# Nanobody substitutions against an HTH cro/C1-type protein

The target was an HTH cro/C1-type domain-containing protein from Bacillota.

Target sequence: MRETIFDEHAMRLLLASKGLTIEAWAKALNISKVTLYRKMSGESDFWRDEIQKTCEFVEEKSLNYIFFASRVT

Starting nanobody, numbered sequentially along the chain: EVQLVESGGGLVQPGGSLRLSCTASGMTSDNYVRGWYRQAPGNQRELAATIISSGLTYYADSVKGRFTISRDKNTVYLQMNSLKPEDTAVYYCHLYTIDDDGDENNYWGQGTQVTVSS

In silico complex, binder last:
């Protein structure tokens, strides 16, 4: 059974492609930069509300390919 | 060492076209964003167009439908059609990379002048 993961690299590339920063993203989620980094590394989870706010922040309808990426080895 | 070599700028009449090129050497990462920023006199540097290593592209609203970014090996191109006086700016090629350790790197070209004037 495959598990899903947050694709940190894809997220960082998406932000960079739109000229957006981790700091601005953290502000959009109303969390500290440290808290956001812990979520990106997998130390804690993103809540559904945070995923929705992320889609709004980057102006994308869906980021499932990032937030629910397949763990492929 | 990563180096970016830009070319293709110049003077053109409104409605004309130019093609900018940016060749990268020394790249080792497969995770990157390449693109072009521009800075008009008296303005802040702004993003114009980008392409992710996956092939996904993004365009600023001001250039959508007129500019096309493309990639061939180590070179990215910006095809600029239907040029307007407001496109006059210094265009900076940009490379963003992340390595396996999560370290981010930003590299900039020296800039090439694009002038659209009748």
């Amino acid at each position: 059974m495959r598990e899903t993961i947050f694709d940190e690299h894809a997220m960082r590339l998406l932000l960079a492609s739109k000229g957006l920063t981790i700091e601005a993203w953290a502000k959009a989620l109303n969390i500290s930069k440290v808290t956001l980094y812990r979520k990106m590394s997998g130390e804690s989870d993103f809540w559904r509300d945070e995923i929705q706010k992320t889609c709004e922040f980057v102006e994308e309808k869906s980021l499932n390919y990032i937030f629910f990426a397949s763990r492929v080895t | 060492e990563v180096q970016l070599v830009e070319s293709g700028g110049g003077l053109v009449q409104p409605g004309g076209s130019l093609r900018l090129s940016c060749t990268a050497s020394g790249m080792t990462s497969d995770n990157y964003v390449r693109g072009w920023y521009r800075q008009a006199p008296g303005n802040q540097r702004e993003l114009a167009a980008t392409i992710i290593s996956s092939g996904l592209t993004y365009y600023a609203d001001s250039v959508k439908g007129r500019f096309t970014i493309s990639r061939d090996k180590n070179t990215v191109y910006l095809q600029m059609n239907s040029l307007k006086p407001e496109d006059t700016a210094v265009y900076y090629c940009h490379l963003y990379t992340i390595d396996d350790d999560g370290d981010e790197n930003n590299y900039w070209g020296q800039g090439t002048q694009v002038t659209v004037s009748s």

All structures and effects described here came from computational predictions assessed at the binding interface, not from measurements.

## Step 1: E104I

The first substitution modeled was E104I, and it appeared to impair binding severely. In the starting design, which served as the template, E104 in CDR3 formed a salt bridge with target R12. Isoleucine offers neither a charge nor a hydrogen-bonding group, and the variant could not be placed reliably on the target. A greasy side chain was probably a poor neighbor for the arginine's charged tip.

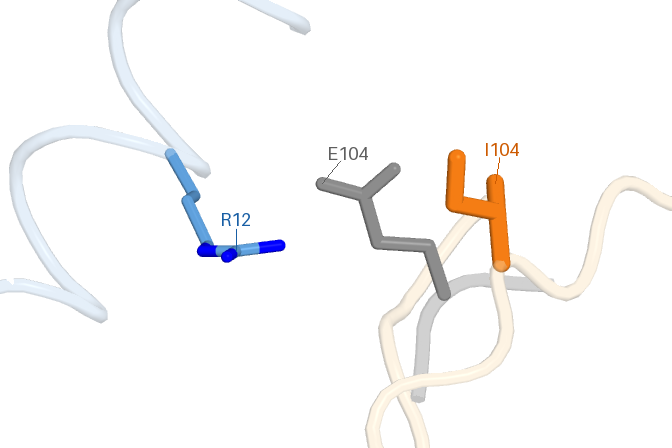
E104I beside target R12, with the variant laid onto the template's pose, the old side chain in gray, the new one in orange and the target in blue. These views use one predicted model apiece and draw its polar contacts as dashes; the text counts only contacts that most of the models share.

## Step 2: Y96H

Introduced into the template, Y96H produced a large loss in predicted binding. Y96, in CDR3, had rested against target L13 and A16, both nonpolar helix residues. With histidine, no dependable binding arrangement emerged, suggesting that a smaller, more polar ring covered this patch poorly.

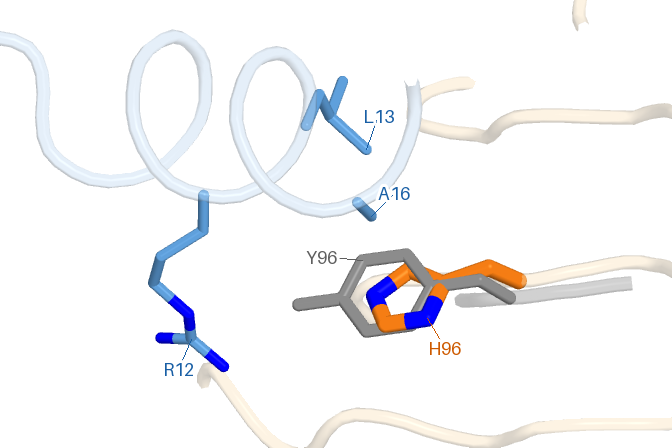
Y96H with target R12, L13 and A16.

## Step 3: I52H/I98A/E104Q

With I52H/I98A/E104Q, binding dropped steeply, per the model. In the template, I52 in CDR2 lay against target L13 and S17, while I98 in CDR3 touched target H9, R12 and L13. The substitutions made the first position polar, shortened the second and removed the charge that E104 presented to R12. The variant's placement was uncertain, and the loss could not be assigned to any one change.

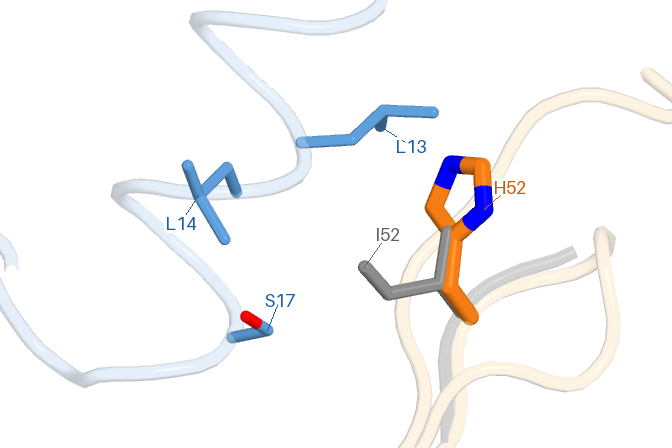
I52H near target L13, L14 and S17, with the variant laid onto the template's pose.

## Step 4: Y96V

Given Y96V, the variant was expected to fall far short of the template in binding. Valine kept the position hydrophobic, but the contacts with target L13 and A16 gave way to an ill-defined complex. Taken with the histidine result, this suggested that the position needed the reach and broad face of a large aromatic side chain.

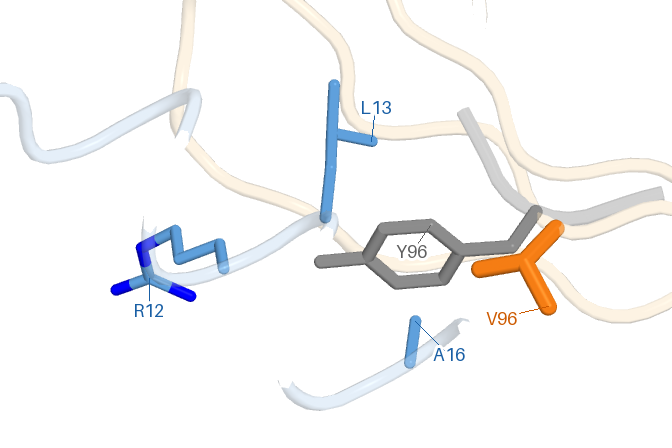
Y96V with target R12, L13 and A16.

## Step 5: Y58N

With Y58N, predicted binding went up. Y58, in CDR2, had leaned on target K18. Asparagine kept that contact and added a hydrogen bond to the backbone of target S17, which binder T50 also engaged. The short amide seemed to reach a polar partner that the long tyrosine had missed. This variant became the template.

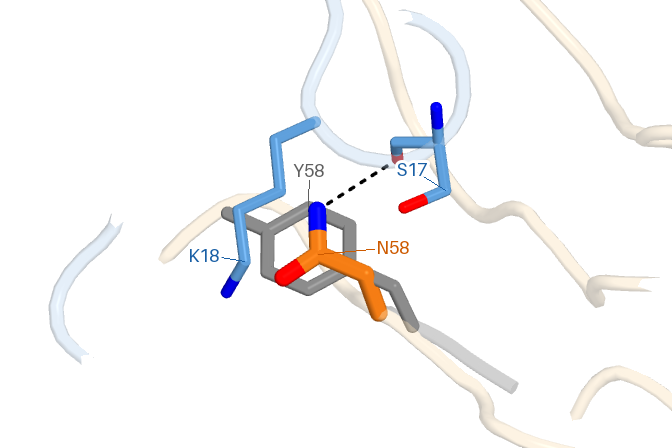
Y58N with target S17 and K18.

## Step 6: E104S

E104S raised the binder's predicted affinity. Glutamate had lain against target R12 and paired with its charge. Serine hydrogen-bonded to R12 instead, and the backbone of binder G102 gained a hydrogen bond to the same arginine. The salt bridge was therefore dispensable in the model. A small polar residue may have let the loop settle around R12 while still offering the bond that isoleucine could not. E104S was carried forward.

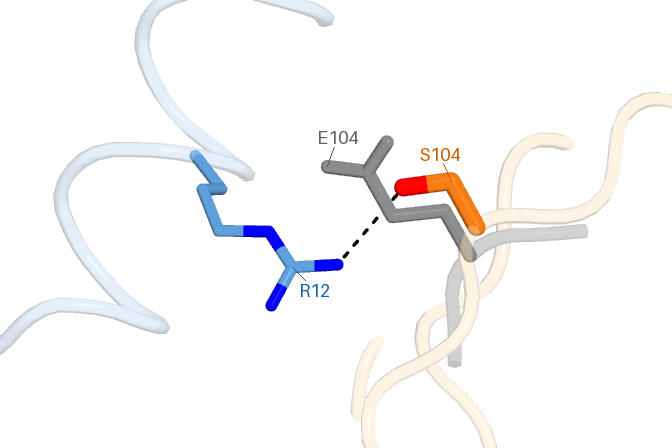
E104S with target R12.

## Step 7: Y32N

Y32N was modeled next and appeared to impair binding. This CDR1 position only grazed target L13, whether it held tyrosine or asparagine, so the contacts did not explain the loss. The ring may have helped to support the loop. The template kept Y32.

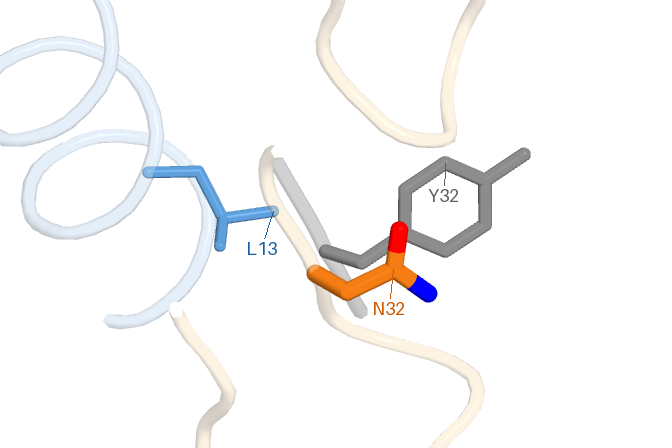
Y32N with target L13.

## Step 8: N31F

Placed in the template, N31F produced a large loss in predicted binding. N31, in CDR1, had sat against target L13, but phenylalanine found no lasting contact with the target. The nanobody shifted, losing both the contact of its V33 with target A16 and the hydrogen bond from its S104 to target R12. Adding a hydrophobic ring near a leucine was not enough to make the two meet.

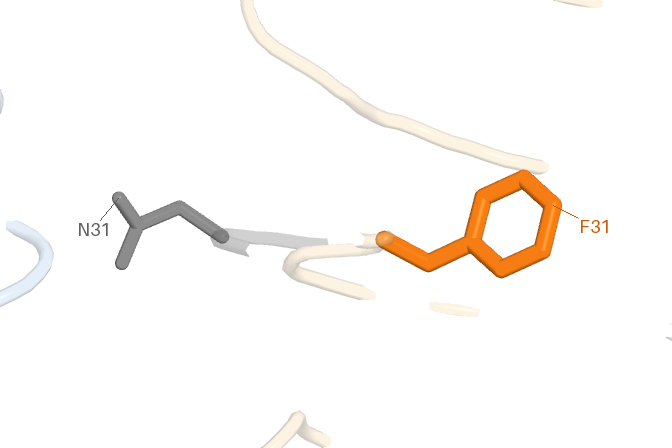
N31F, with the old binder laid onto the new pose and no target residue close enough to be drawn.

## Step 9: N58A

When N58A was tried, modeled binding dropped sharply. Alanine lacks the amide through which binder N58 bonded to the backbone of target S17, and the complex was no longer predicted with confidence. It is also too short to replace the contact that tyrosine had made with target K18. The gain from Y58N thus probably reflected the added hydrogen bond more than the removal of bulk.

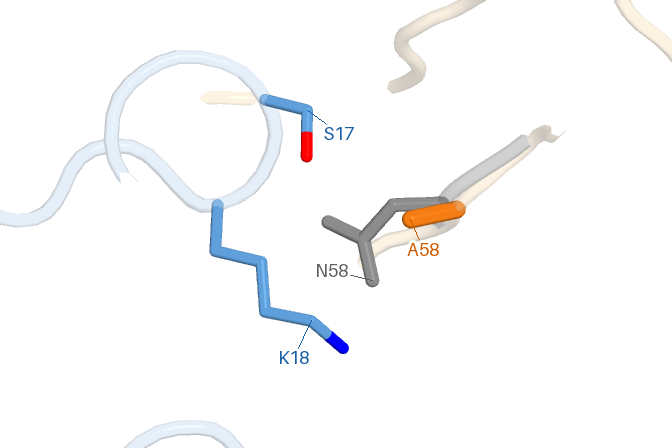
N58A near target S17 and K18, with the variant laid onto the template's pose.

## Step 10: I98A

Given I98A alone, the variant was expected to bind far more weakly than the template. Binder I98 spanned target H9, R12 and L13, neighbors on one helical face. Cutting it to a methyl group left the nanobody without a reliable position, probably because too little side chain remained to fill that space. This substitution may also have contributed to the loss in step 3.

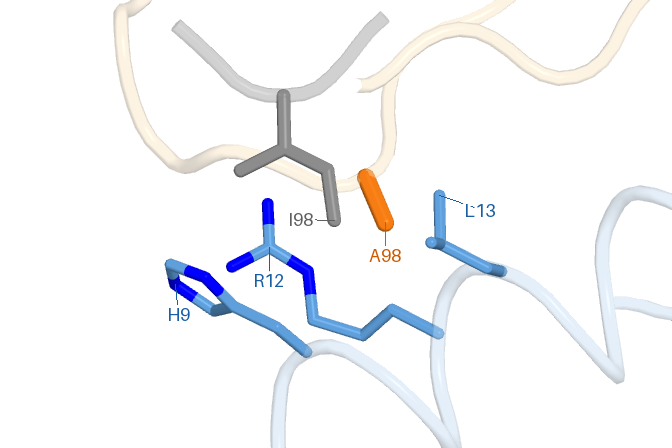
I98A near target H9, R12 and L13, with the variant laid onto the template's pose.

## Step 11: G102E

With G102E, predicted binding stayed about where it was. This CDR3 position kept its backbone hydrogen bond to target R12. The glutamate added a salt bridge to R12 and both touched and hydrogen-bonded to target H9. These additions may have been offset by the cost of stripping water from a charged group or by the loss of glycine's backbone freedom. The template retained G102.

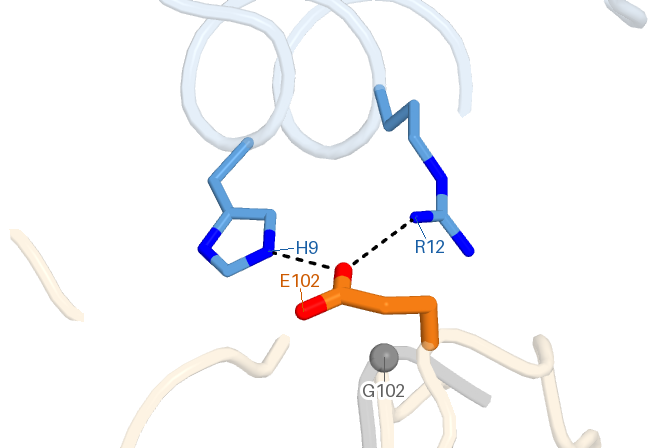
G102E with target H9 and R12.

## Step 12: I52L

I52L greatly lowered predicted affinity. Leucine met target L13 and S17 just as isoleucine had, but binder N31 lost its contact with L13. The two side chains are equal in size and differ in branching, so leucine may have disturbed the fit of neighboring CDR1. The contacts only partly explained so large a loss.

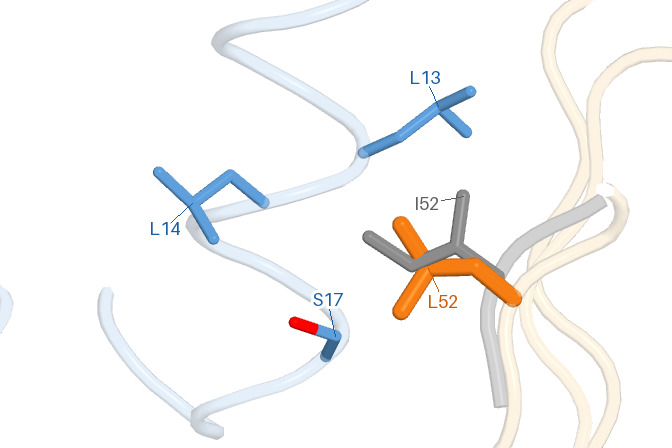
I52L with target L13, L14 and S17.

## Step 13: V33Y

In the model, V33Y appeared to impair binding severely. V33, in CDR1, nestled against target L13, A16 and S17, and tyrosine there yielded no trustworthy complex. A site that suited a compact valine so close to the helix probably had no room for an aromatic ring.

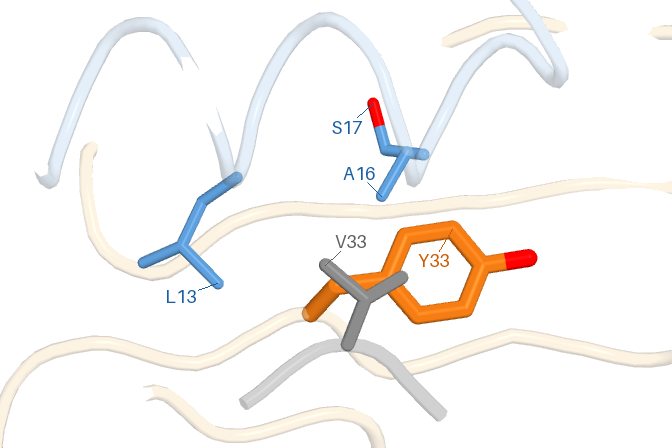
V33Y with target L13, A16 and S17.

## Step 14: Y96F/D103E/S104N

Introduced together in CDR3, Y96F/D103E/S104N produced a loss in predicted binding. F96 still covered target L13 and A16, E103 only brushed target R12 as the aspartate had, and N104 preserved the hydrogen bond to R12. These similar contacts did not account for the decline, and no single substitution could be blamed. The template was unchanged.

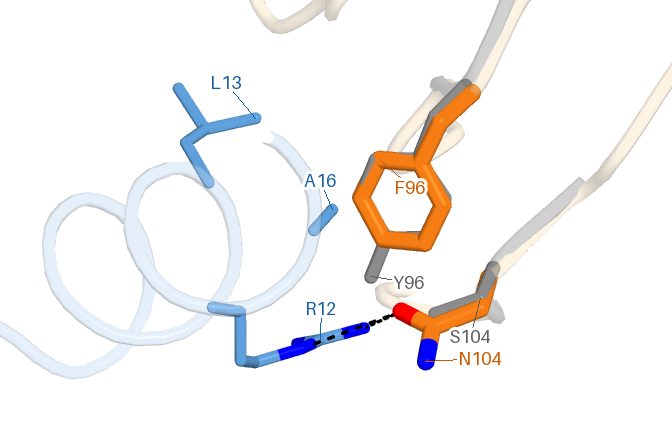
Y96F and S104N with target R12, L13 and A16.

## Step 15: N31Y/R34M/D100R

With N31Y/R34M/D100R, binding rose, per the model. Y31 kept the contact with target L13 and extended to target H9, although binder V33 no longer touched target A16. Position 34 in CDR1 and position 100 in CDR3 had no persistent target contact before or after.

The wider reach of Y31 was a plausible contributor, but it was never tested alone, and phenylalanine there had fared badly. The tyrosine hydroxyl or indirect effects of the other two substitutions could have made the difference. All three entered the template.

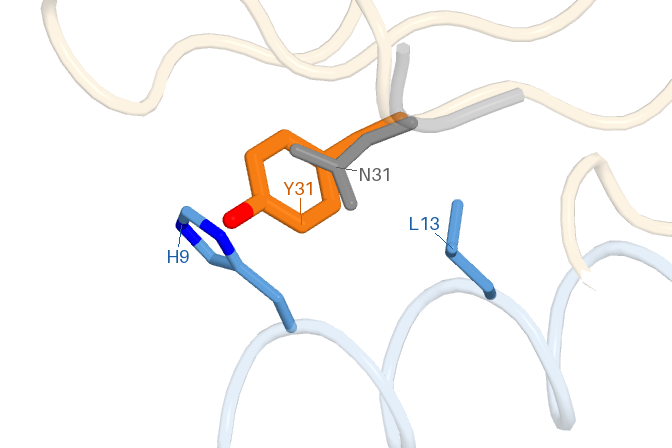
N31Y with target H9 and L13.

## Step 16: I98T

Given I98T, the variant was expected to fall far below the template in binding. Threonine still touched target H9 and L13 but no longer reached R12, and the hydrogen bonds to R12 from binder G102 and S104 disappeared. Renewed contacts of binder V33 with target A16 and binder N58 with target K18 did not compensate. Isoleucine's longer nonpolar side chain may have held the arginine where the loop could bond to it.

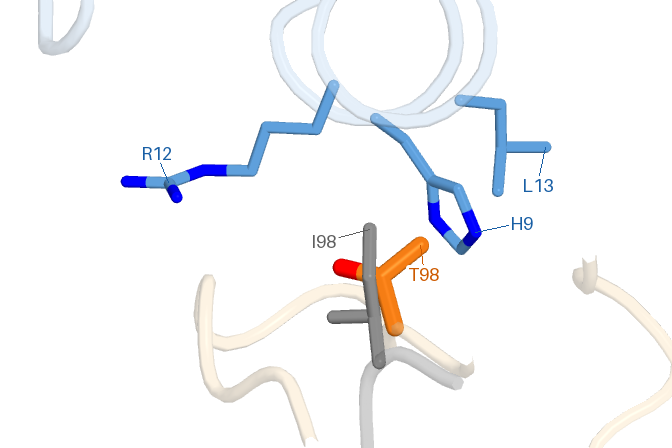
I98T with target H9, R12 and L13.

## The resulting design

The best design came from step 15 and carried N31Y/R34M/Y58N/D100R/E104S relative to the start. It was predicted to bind far better than the starting nanobody, with a confidently modeled interface.

Final sequence: EVQLVESGGGLVQPGGSLRLSCTASGMTSDYYVMGWYRQAPGNQRELAATIISSGLTNYADSVKGRFTISRDKNTVYLQMNSLKPEDTAVYYCHLYTIDRDGDSNNYWGQGTQVTVSS

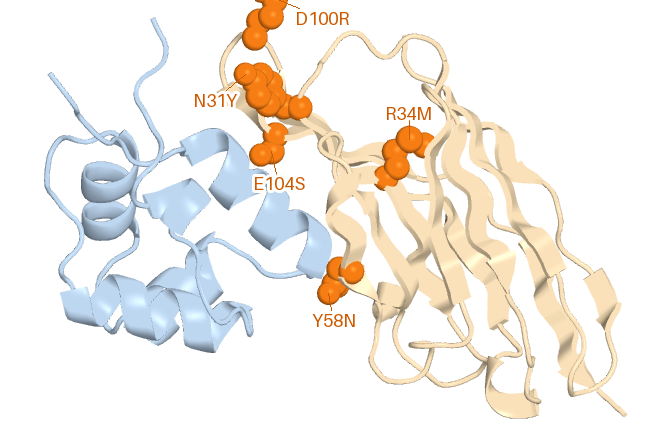
The whole final complex, with the target in pale blue, the binder in pale orange and side chains that differ from the start as orange spheres.

## What this target wants from a binder

The predictions favored close-fitting cover of the target's helical surface from H9 to K18, centered on L13. On the binder, that meant a compact valine at 33, isoleucines at 52 and 98, and a large aromatic residue at 96, where tyrosine was retained. Y31 extended the cover to target H9, though it was favored only in combination with R34M/D100R. Framework L47 rested against target K18.

Around this core, the predictions favored short polar side chains. Binder T50 and N58 bonded to the backbone of target S17, while binder S104 and the G102 backbone held target R12. A salt bridge to R12 was not required, and adding one from position 102 brought no predicted gain.

The models argued against smaller residues at binder positions 96 and 98, a ring at 33, and even leucine at 52. They also disfavored isoleucine at 104, alanine at 58, phenylalanine alone at 31 and asparagine at 32.